The target was the molybdopterin synthase sulfur carrier subunit from Obtectomera.

Target sequence: MQTQQVRRRGYNMEIEHGVPVKLIFFAQSRELAGVRQTTINLPTKIAYQQLLNLIANRYNLESIKNNILLAKNEEVISDNCDIELRESDNIAVIPPLSGG

Starting binder sequence: EEEEEEEETIESLITALRTFARVAQQLKKKQKSKKMKKKLAEMIAMLPSALASAKKKLKKAAKSEDDKEKLKAELEKKLDAADKKFDELQKLAQ

In silico complex, binder last:
């Protein structure tokens, strides 16, 4: 029932046409974020780096941000592509696991 | 509905467990170190049995709230164990 009738000229990308996407945090990412899962509204199209920056800033992951991997719906995402999101999508936030 | 509940349903826990398993498989394929590949394989091996058991129990527990509650707790324990294994692998990889 919550209606966000924010009618403003200008571009406020967080508010319009976002879809609810579940974030799933594992291991170190879960420890830092303080939750296993949460749902946030995200634009239906977002660049990989923009999504990573948003998540790290909001969920206390900046200390490991440069080495985090993201997966959409169980598939690890390439870090140089745009991401398309739909309602019911999951984004997994995987802490670094670099073996060299 | 306004604060922070309802984050962990049985379906969401199964999804998290399956995601962990599938991502771990993808990480294993990318590993160049045979030692890390073996360690990832060990972690991956413990996840499918938990997932298969959960799927079977979910089908049988659809009508019983006591069984659903037990399954939820079991899944949370499995996810905690998987997190701990990942932490160990992360420290090993430095």
């Amino acid at each position: 029932m919550q209606t966000q009738q924010v009618r403003r000229r200008g571009y406020n990308m967080e508010i319009e046409h976002g879809v609810p996407v579940k974030l799933i945090f594992f291991a170190q990412s879960r420890e830092l974020a303080g939750v296993r899962q949460t749902t946030i509204n995200l634009p239906t199209k977002i660049a990989y780096q923009q999504l990573l920056n948003l998540i790290a800033n909001r969920y206390n992951l900046e200390s490991i941000k440069n080495n985090i991997l993201l997966a959409k719906n169980e598939e690890v995402i390439s870090d140089n592509c745009d991401i398309e999101l739909r309602e019911s999508d999951n984004i997994a936030v995987i802490p670094p696991l670099s073996g060299g | 509905e306004e604060e922070e509940e309802e984050e962990e349903t049985i379906e969401s826990l199964i999804t998290a467990l399956r995601t962990f398993a599938r991502v771990a498989q993808q990480l294993k394929k990318k590993q160049k170190s045979k030692k890390m590949k073996k360690k990832l394989a060990e972690m991956i091996a413990m996840l499918p049995s938990a997932l298969a058991s959960a799927k079977k129990k979910l089908k049988k527990a659809a009508k019983s709230e006591d069984d659903k509650e037990k399954l939820k707790a079991e899944l949370e324990k499995k996810l905690d164990a998987a997190d701990k294994k990942f932490d160990e692998l992360q420290k090993l990889a430095q």

All structures and binding effects here are model predictions, and experiments might show something different.

From what the model said, Glu8Leu, early in the binder's first helix, likely had little effect on binding. The glutamate had made no steady contact, whereas the leucine lay against the target's Arg36 and Gln37, and binder Leu79 picked up target Phe26. The added packing apparently counted for little, and the starting design remained the running best.

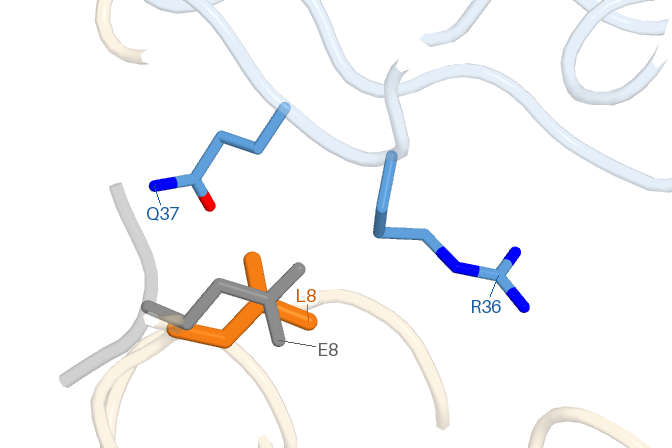
Glu8Leu beside target Arg36 and Gln37, with the old side chain in gray, the new one in orange and target residues in blue. These views use one predicted model apiece and draw its polar contacts as dashes; some don't hold up in repeat predictions, and the text doesn't count them.

Variant Val23Phe, further along the first helix, showed a loss in predicted affinity. Valine had rested on the target's Ile94, and the ring reached both that residue and Leu69. Binder Thr15 and Phe86 also gained contacts, but binder Gln26 no longer packed against target Val76. The ring may have been too bulky to let its neighbors settle against these strands, so valine stayed.

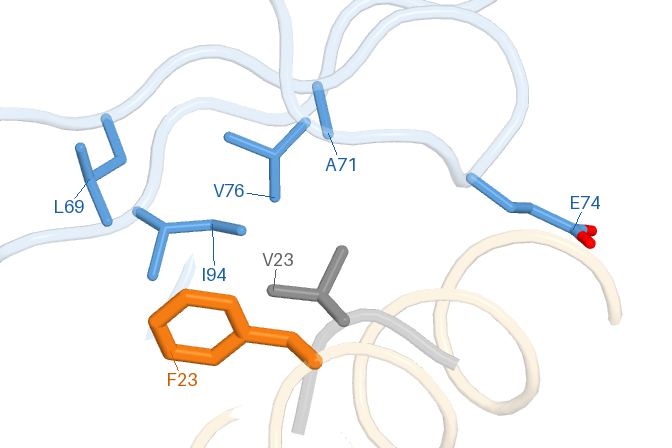
Val23Phe with target Leu69, Ala71, Glu74, Val76 and Ile94.

Leu27Asp, placed in the first helix of the running best, was strongly unfavorable to predicted binding and was dropped. Leucine had made a hydrophobic contact with the target's Leu97. Aspartate still touched that residue and even hydrogen-bonded to its backbone, but one bond probably could not repay the cost of stripping water from a carboxylate in such oily surroundings. The disturbance also spread, with binder Thr19 losing target Phe26, binder Gln26 losing target Val76, and binder Gln90 losing its hydrogen bond to target Gln28.

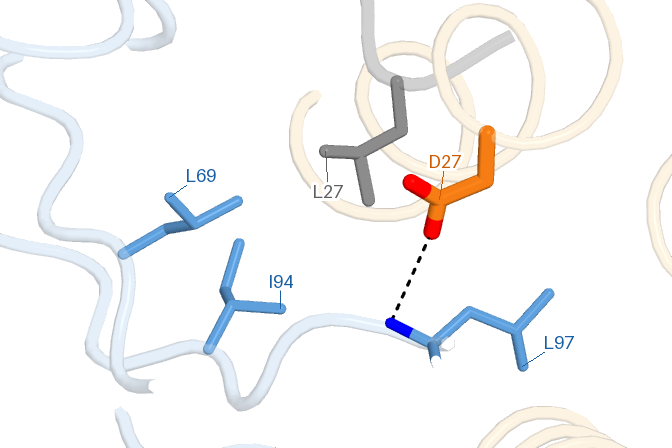
Leu27Asp with target Leu69, Ile94 and Leu97.

With Leu40Phe in the binder's second helix, modelled binding held steady. The ring leaned on target Leu97 as the leucine had, while that same target residue gained a contact with binder Ala93 and lost one with binder Met36. Either hydrophobic side chain seemed able to cover this spot, and the running best kept its leucine.

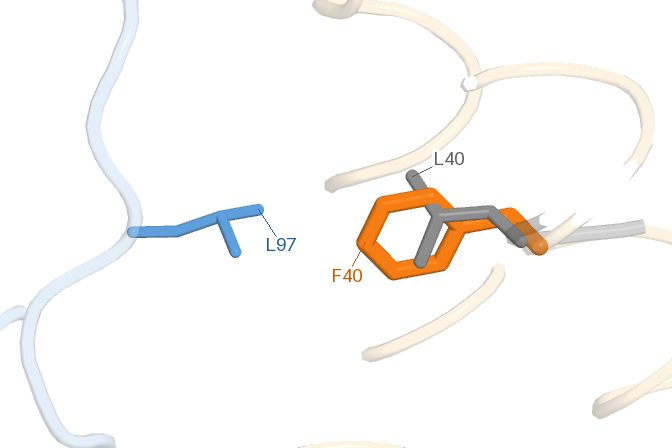
Leu40Phe next to target Leu97.

According to the model, Leu79Tyr, in the third helix, likely diminished binding. Leucine had packed against the target's Arg36. Tyrosine kept that contact, reached target Phe26 and hydrogen-bonded to the backbone of target Phe25. Binder Glu6 and Glu8 also found partners, though binder Met36 came off target Leu97. These mostly richer contacts did not explain the decline, and the substitution was set aside.

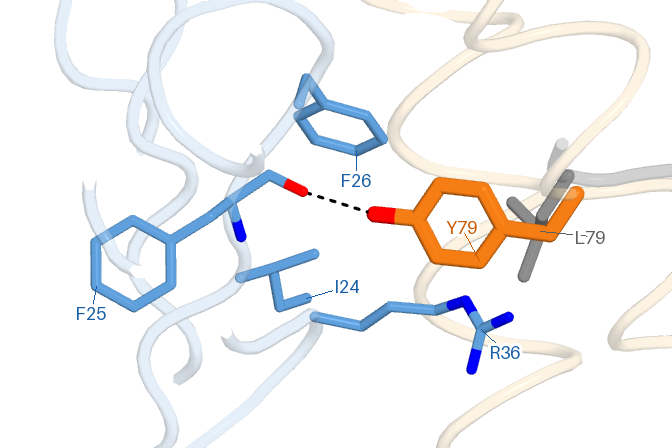
Leu79Tyr with target Ile24, Phe25, Phe26 and Arg36.

Variant Glu7Gly, near the start of the first helix, left predicted affinity about where it was. The glutamate had no lasting partner, and the glycine only grazed the target's Lys22 and Gln37, while far away binder Gln90 picked up target Pro95. A side chain that did so little at the interface was presumably easy to spare. The running best was unchanged.

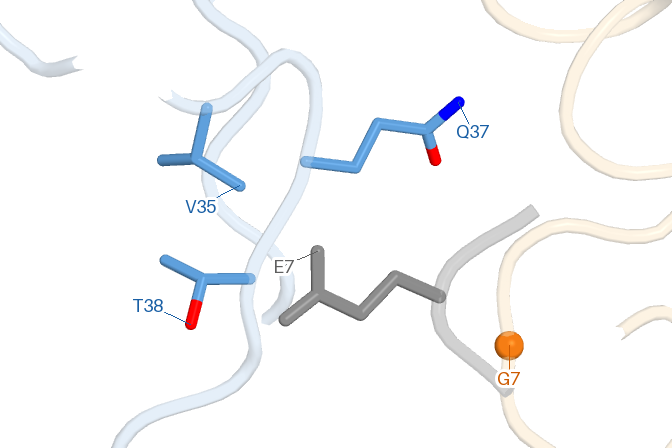
Glu7Gly near target Val35, Gln37 and Thr38.

Leu79Asp, back in the third helix, appeared unfavorable to binding in the model. In place of leucine's packing on target Arg36, the aspartate formed salt bridges with both that arginine and target Arg30. However, the neighboring binder Asp80 lost its own bridge to Arg30, and binder Met36 again left target Leu97, so the new pairing partly displaced an existing one. With tyrosine also faring worse, the position seemed to prefer a medium-sized aliphatic side chain, and leucine was retained.

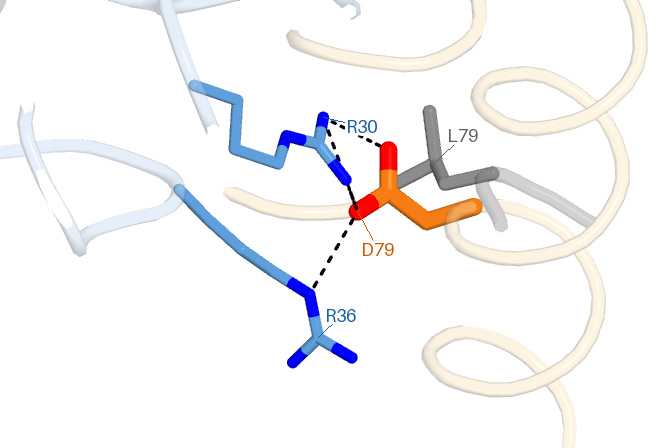
Leu79Asp with target Arg30 and Arg36.

Computed binding was steady for Glu7Gln, which was not carried forward. Neither the acid nor its neutral amide held a contact with the target. Taken with the glycine variant, this suggested that neither charge nor size mattered much at this end of the first helix.

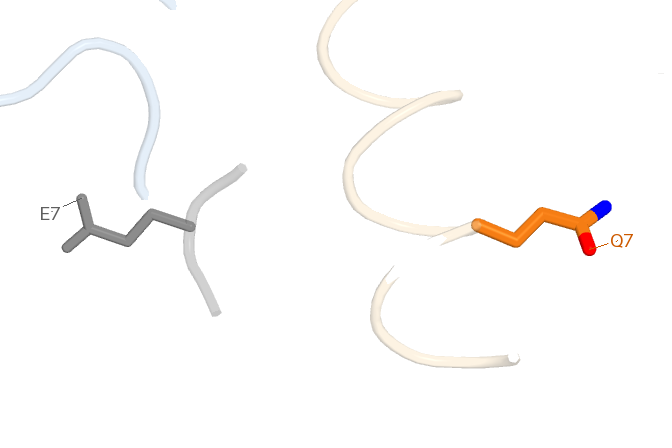
Glu7Gln, with the old binder laid onto the new pose and no target residue close enough to draw.

By the model's account, Arg18Ser, in the middle of the first helix, likely made no real difference to binding. Arginine had lain against the target's Glu74 and formed a salt bridge with it, and serine replaced this with a hydrogen bond to the same loop residue. Binder Arg22 also paired with Glu74, which may have made the charge at position 18 dispensable. The running best kept Arg18.

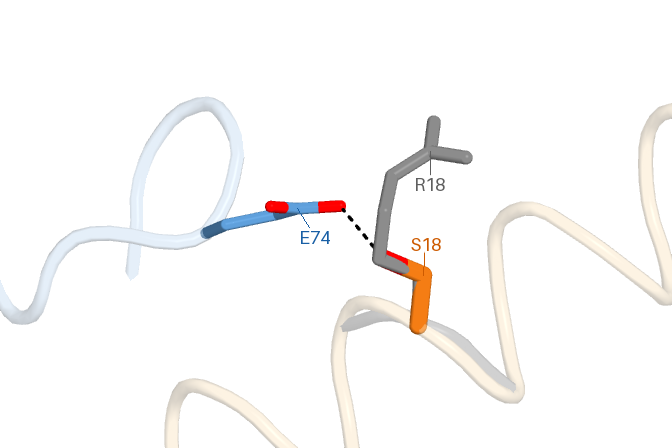
Arg18Ser beside target Glu74.

Variant Glu8Lys produced no appreciable change in predicted affinity. Like the glutamate, the lysine made no persistent contact, so reversing the charge at this peripheral first-helix position seemed to go unnoticed by the target. The starting design still stood.

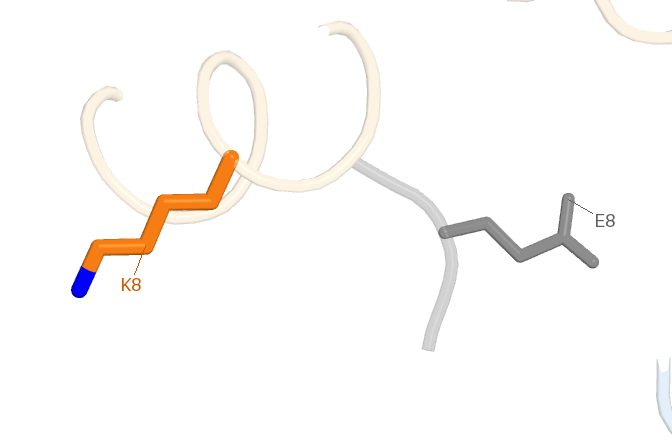
Glu8Lys, with the old binder laid onto the new pose and no target residue within drawing range.

Asp83Ala, placed in the middle of the third helix, was highly unfavorable to predicted binding. The aspartate had packed on the target's Ala27, hydrogen-bonded to its backbone and formed a salt bridge with target Arg30. With alanine the model could not place the binder with confidence, so there were no new contacts to interpret. A methyl group can make neither polar interaction, and the aspartate, which was kept, probably served to anchor this helix.

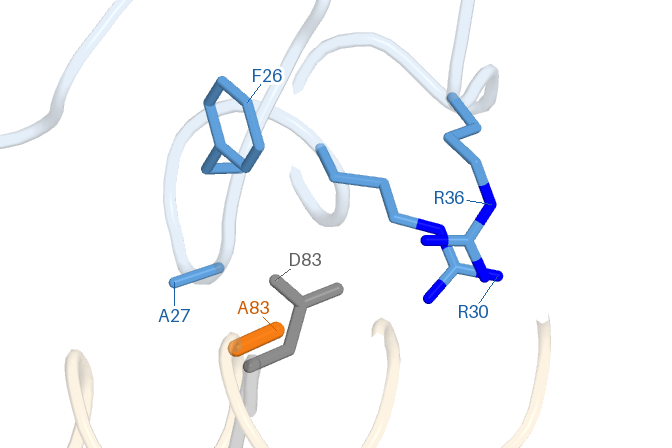
Asp83Ala, with the variant laid onto the earlier design's pose beside target Phe26, Ala27, Arg30 and Arg36.

With Phe86Tyr, one turn further along the third helix, predicted binding improved. Phenylalanine had sat among the target's Ala27, Ile94, Pro95 and Leu97. Tyrosine preserved all of that packing and added a hydrogen bond to the backbone of Pro95, which plausibly fixed the ring against the target's C-terminal loop. Binder Asp87 also came to rest on target Ala27. The gain came even though binder Asp83 lost its bridge to target Arg30, binder Gln90 its bond to target Gln28, and binder Met36 its contact with target Leu97. This variant became the running best.

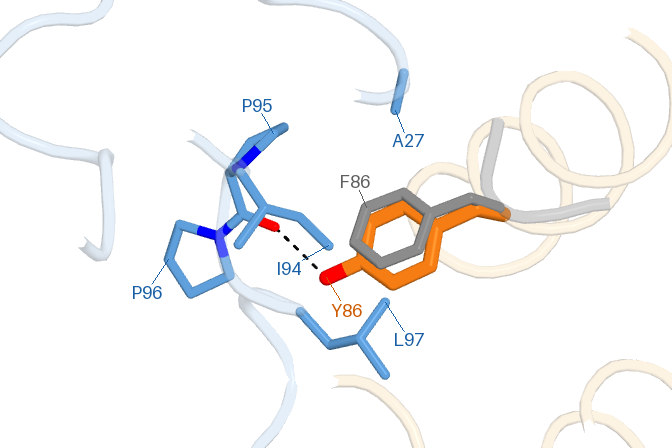
Phe86Tyr among target Ala27, Ile94, Pro95, Pro96 and Leu97.

From what the model said, Gln90Val, late in the third helix, likely enhanced binding further. Glutamine had packed on the target's Pro95 and Leu97 and hydrogen-bonded to the backbone of Pro96, whereas valine merely brushed Pro96 and Leu97. Binder Ser12 also lost a hydrogen bond to target Lys22. The contacts did not account for the gain, although a shorter side chain may have left the loop more room to settle around binder Tyr86. The running best now carried both Tyr86 and Val90.

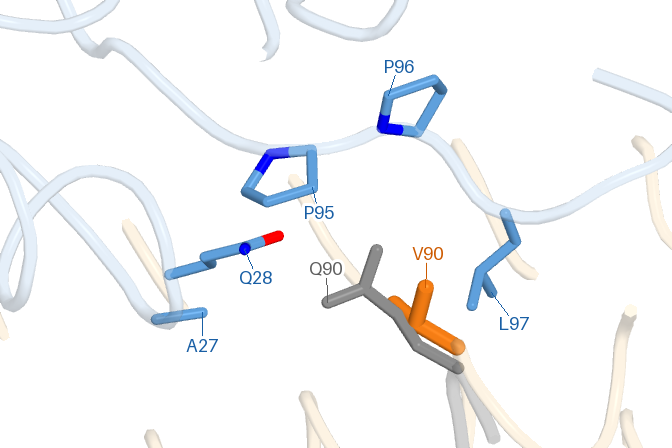
Gln90Val with target Ala27, Gln28, Pro95, Pro96 and Leu97.

Variant Tyr86Phe, which restored the original ring while keeping Val90, showed a large loss in predicted affinity. Phenylalanine packed on the same target residues as tyrosine, but the hydrogen bond to the Pro95 backbone was gone, and binder Ala16 lost touch with target Phe26. Since only a hydroxyl had been removed, that bond was the likeliest explanation. It may have mattered all the more once binder position 90 could no longer hydrogen-bond to the same loop. Tyrosine stayed.

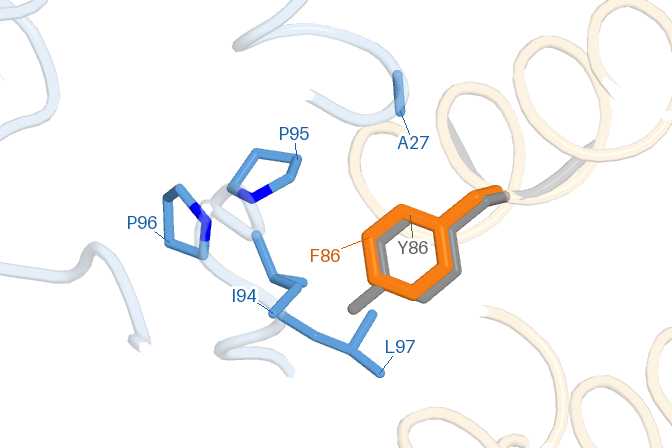
Tyr86Phe among target Ala27, Ile94, Pro95, Pro96 and Leu97.

Glu8Leu, this time placed in the running best with Tyr86 and Val90, seemed inconsequential for modelled binding. Once again leucine reached the target's Arg36 and Gln37 where glutamate had no steady partner. Extra packing at this edge had now brought no evident benefit in either background, and it was not adopted.

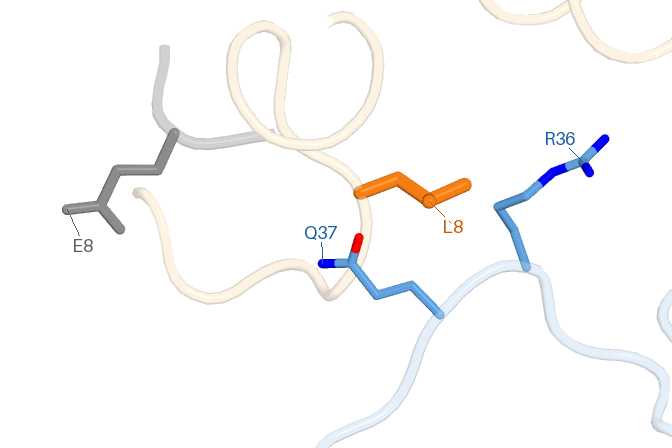
Glu8Leu beside target Arg36 and Gln37, with the old binder laid onto the new pose.

With Leu27His in the first helix, predicted binding worsened sharply. In the running best the leucine only lightly touched the target's Leu69 and Leu97, while histidine pressed on Pro96 and Leu97. At the same time binder Gln26 lost its hydrogen bonds to the backbone of target Glu74 and Val76, and binder Val23 came away from Glu74. As with aspartate, a polar replacement seemed to unseat this stretch of helix. Leucine, which apparently mattered more than its light contacts implied, was kept.

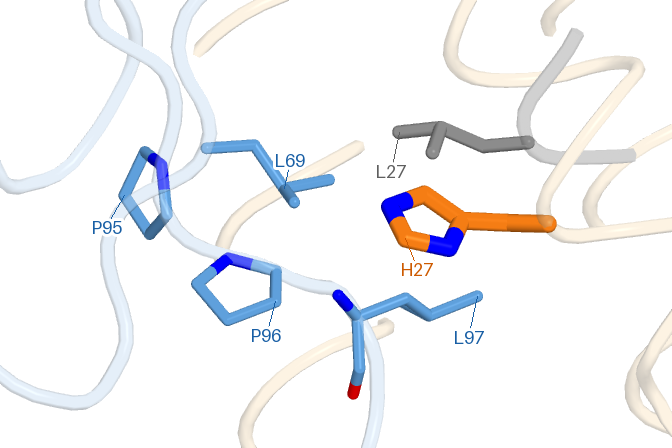
Leu27His with target Leu69, Pro95, Pro96 and Leu97.

In the model's estimate, Met36Tyr, in the second helix, likely left binding much as it was. Methionine and tyrosine each just skimmed the target's Leu97, so the aromatic ring found nothing new to hold. The position appeared to lie at the fringe of the interface, and methionine remained.

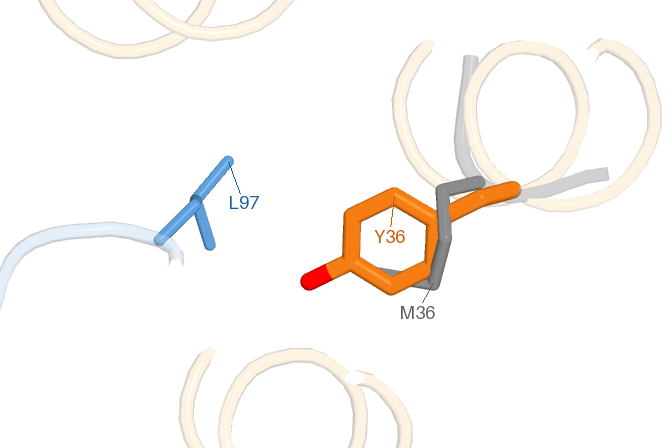
Met36Tyr near target Leu97.

Variant Arg22Lys, in the first helix, gave essentially no change in computed affinity and was not taken up. Arginine had both packed against target Glu74 and formed a salt bridge with it, and lysine kept only the packing. This mirrored Arg18Ser, suggesting that either bridge could be spared while the other arginine was present.

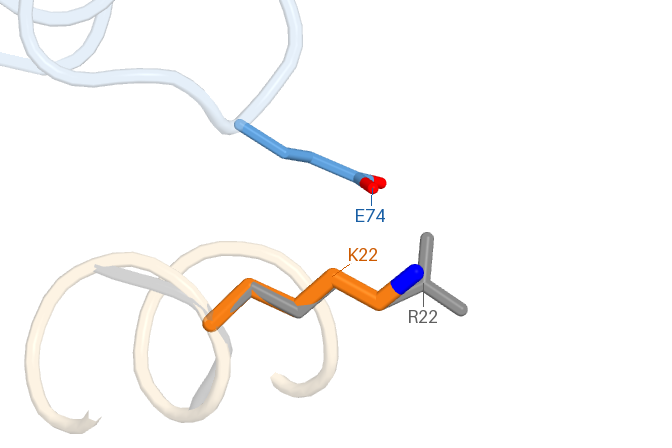
Arg22Lys beside target Glu74.

The best design overall carried Phe86Tyr and Gln90Val. It was predicted to bind better than the starting design, and its interface was modelled with confidence.

Final binder sequence: EEEEEEEETIESLITALRTFARVAQQLKKKQKSKKMKKKLAEMIAMLPSALASAKKKLKKAAKSEDDKEKLKAELEKKLDAADKKYDELVKLAQ

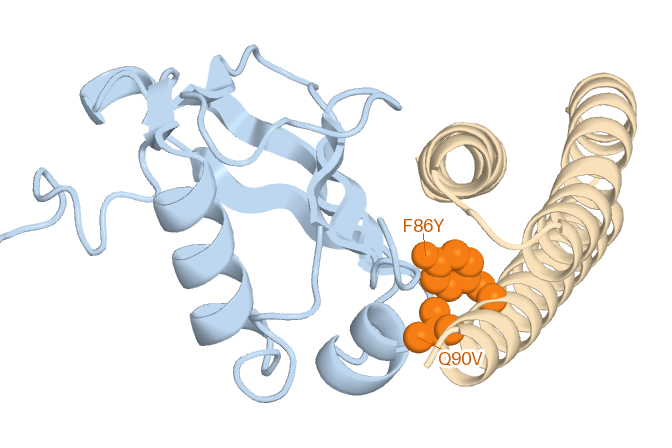
The whole final complex, with the target in pale blue, the binder in pale orange and the side chains that differ from the start as orange spheres.

For this target, the predictions favored a binder that combined hydrophobic packing with well-placed hydrogen bonds to the target's backbone. On the third helix, binder position 86 did best with tyrosine, its ring against target Ala27, Ile94, Pro95 and Leu97 and its hydroxyl available to the Pro95 backbone. Position 83 favored aspartate, which in the final model bonded to the backbone of target Ala27 and paired with target Arg36. Leucine was preferred at 79, and valine was preferred to glutamine at 90, though that benefit was seen only alongside Tyr86.

On the first helix, the predictions favored modest aliphatic side chains, valine at 23 and leucine at 27, facing the target's hydrophobic patch of Leu69, Ile94 and Leu97. These probably helped hold binder Gln26 against the backbone of target Glu74 and Val76. Binder Ala16, Thr19 and Phe20 covered target Phe26, although they, like Gln26, were never varied. Positions 7, 8, 36 and 40 tolerated the substitutions tried, as did the arginines at 18 and 22 when changed one at a time.

The predictions argued against polar or charged residues at binder position 27, an aromatic ring at 23, a larger ring or an acid at 79, and the removal of either the Asp83 carboxylate or the Tyr86 hydroxyl. New contacts alone were a poor guide, since several variants made more of them and were still predicted to bind less well.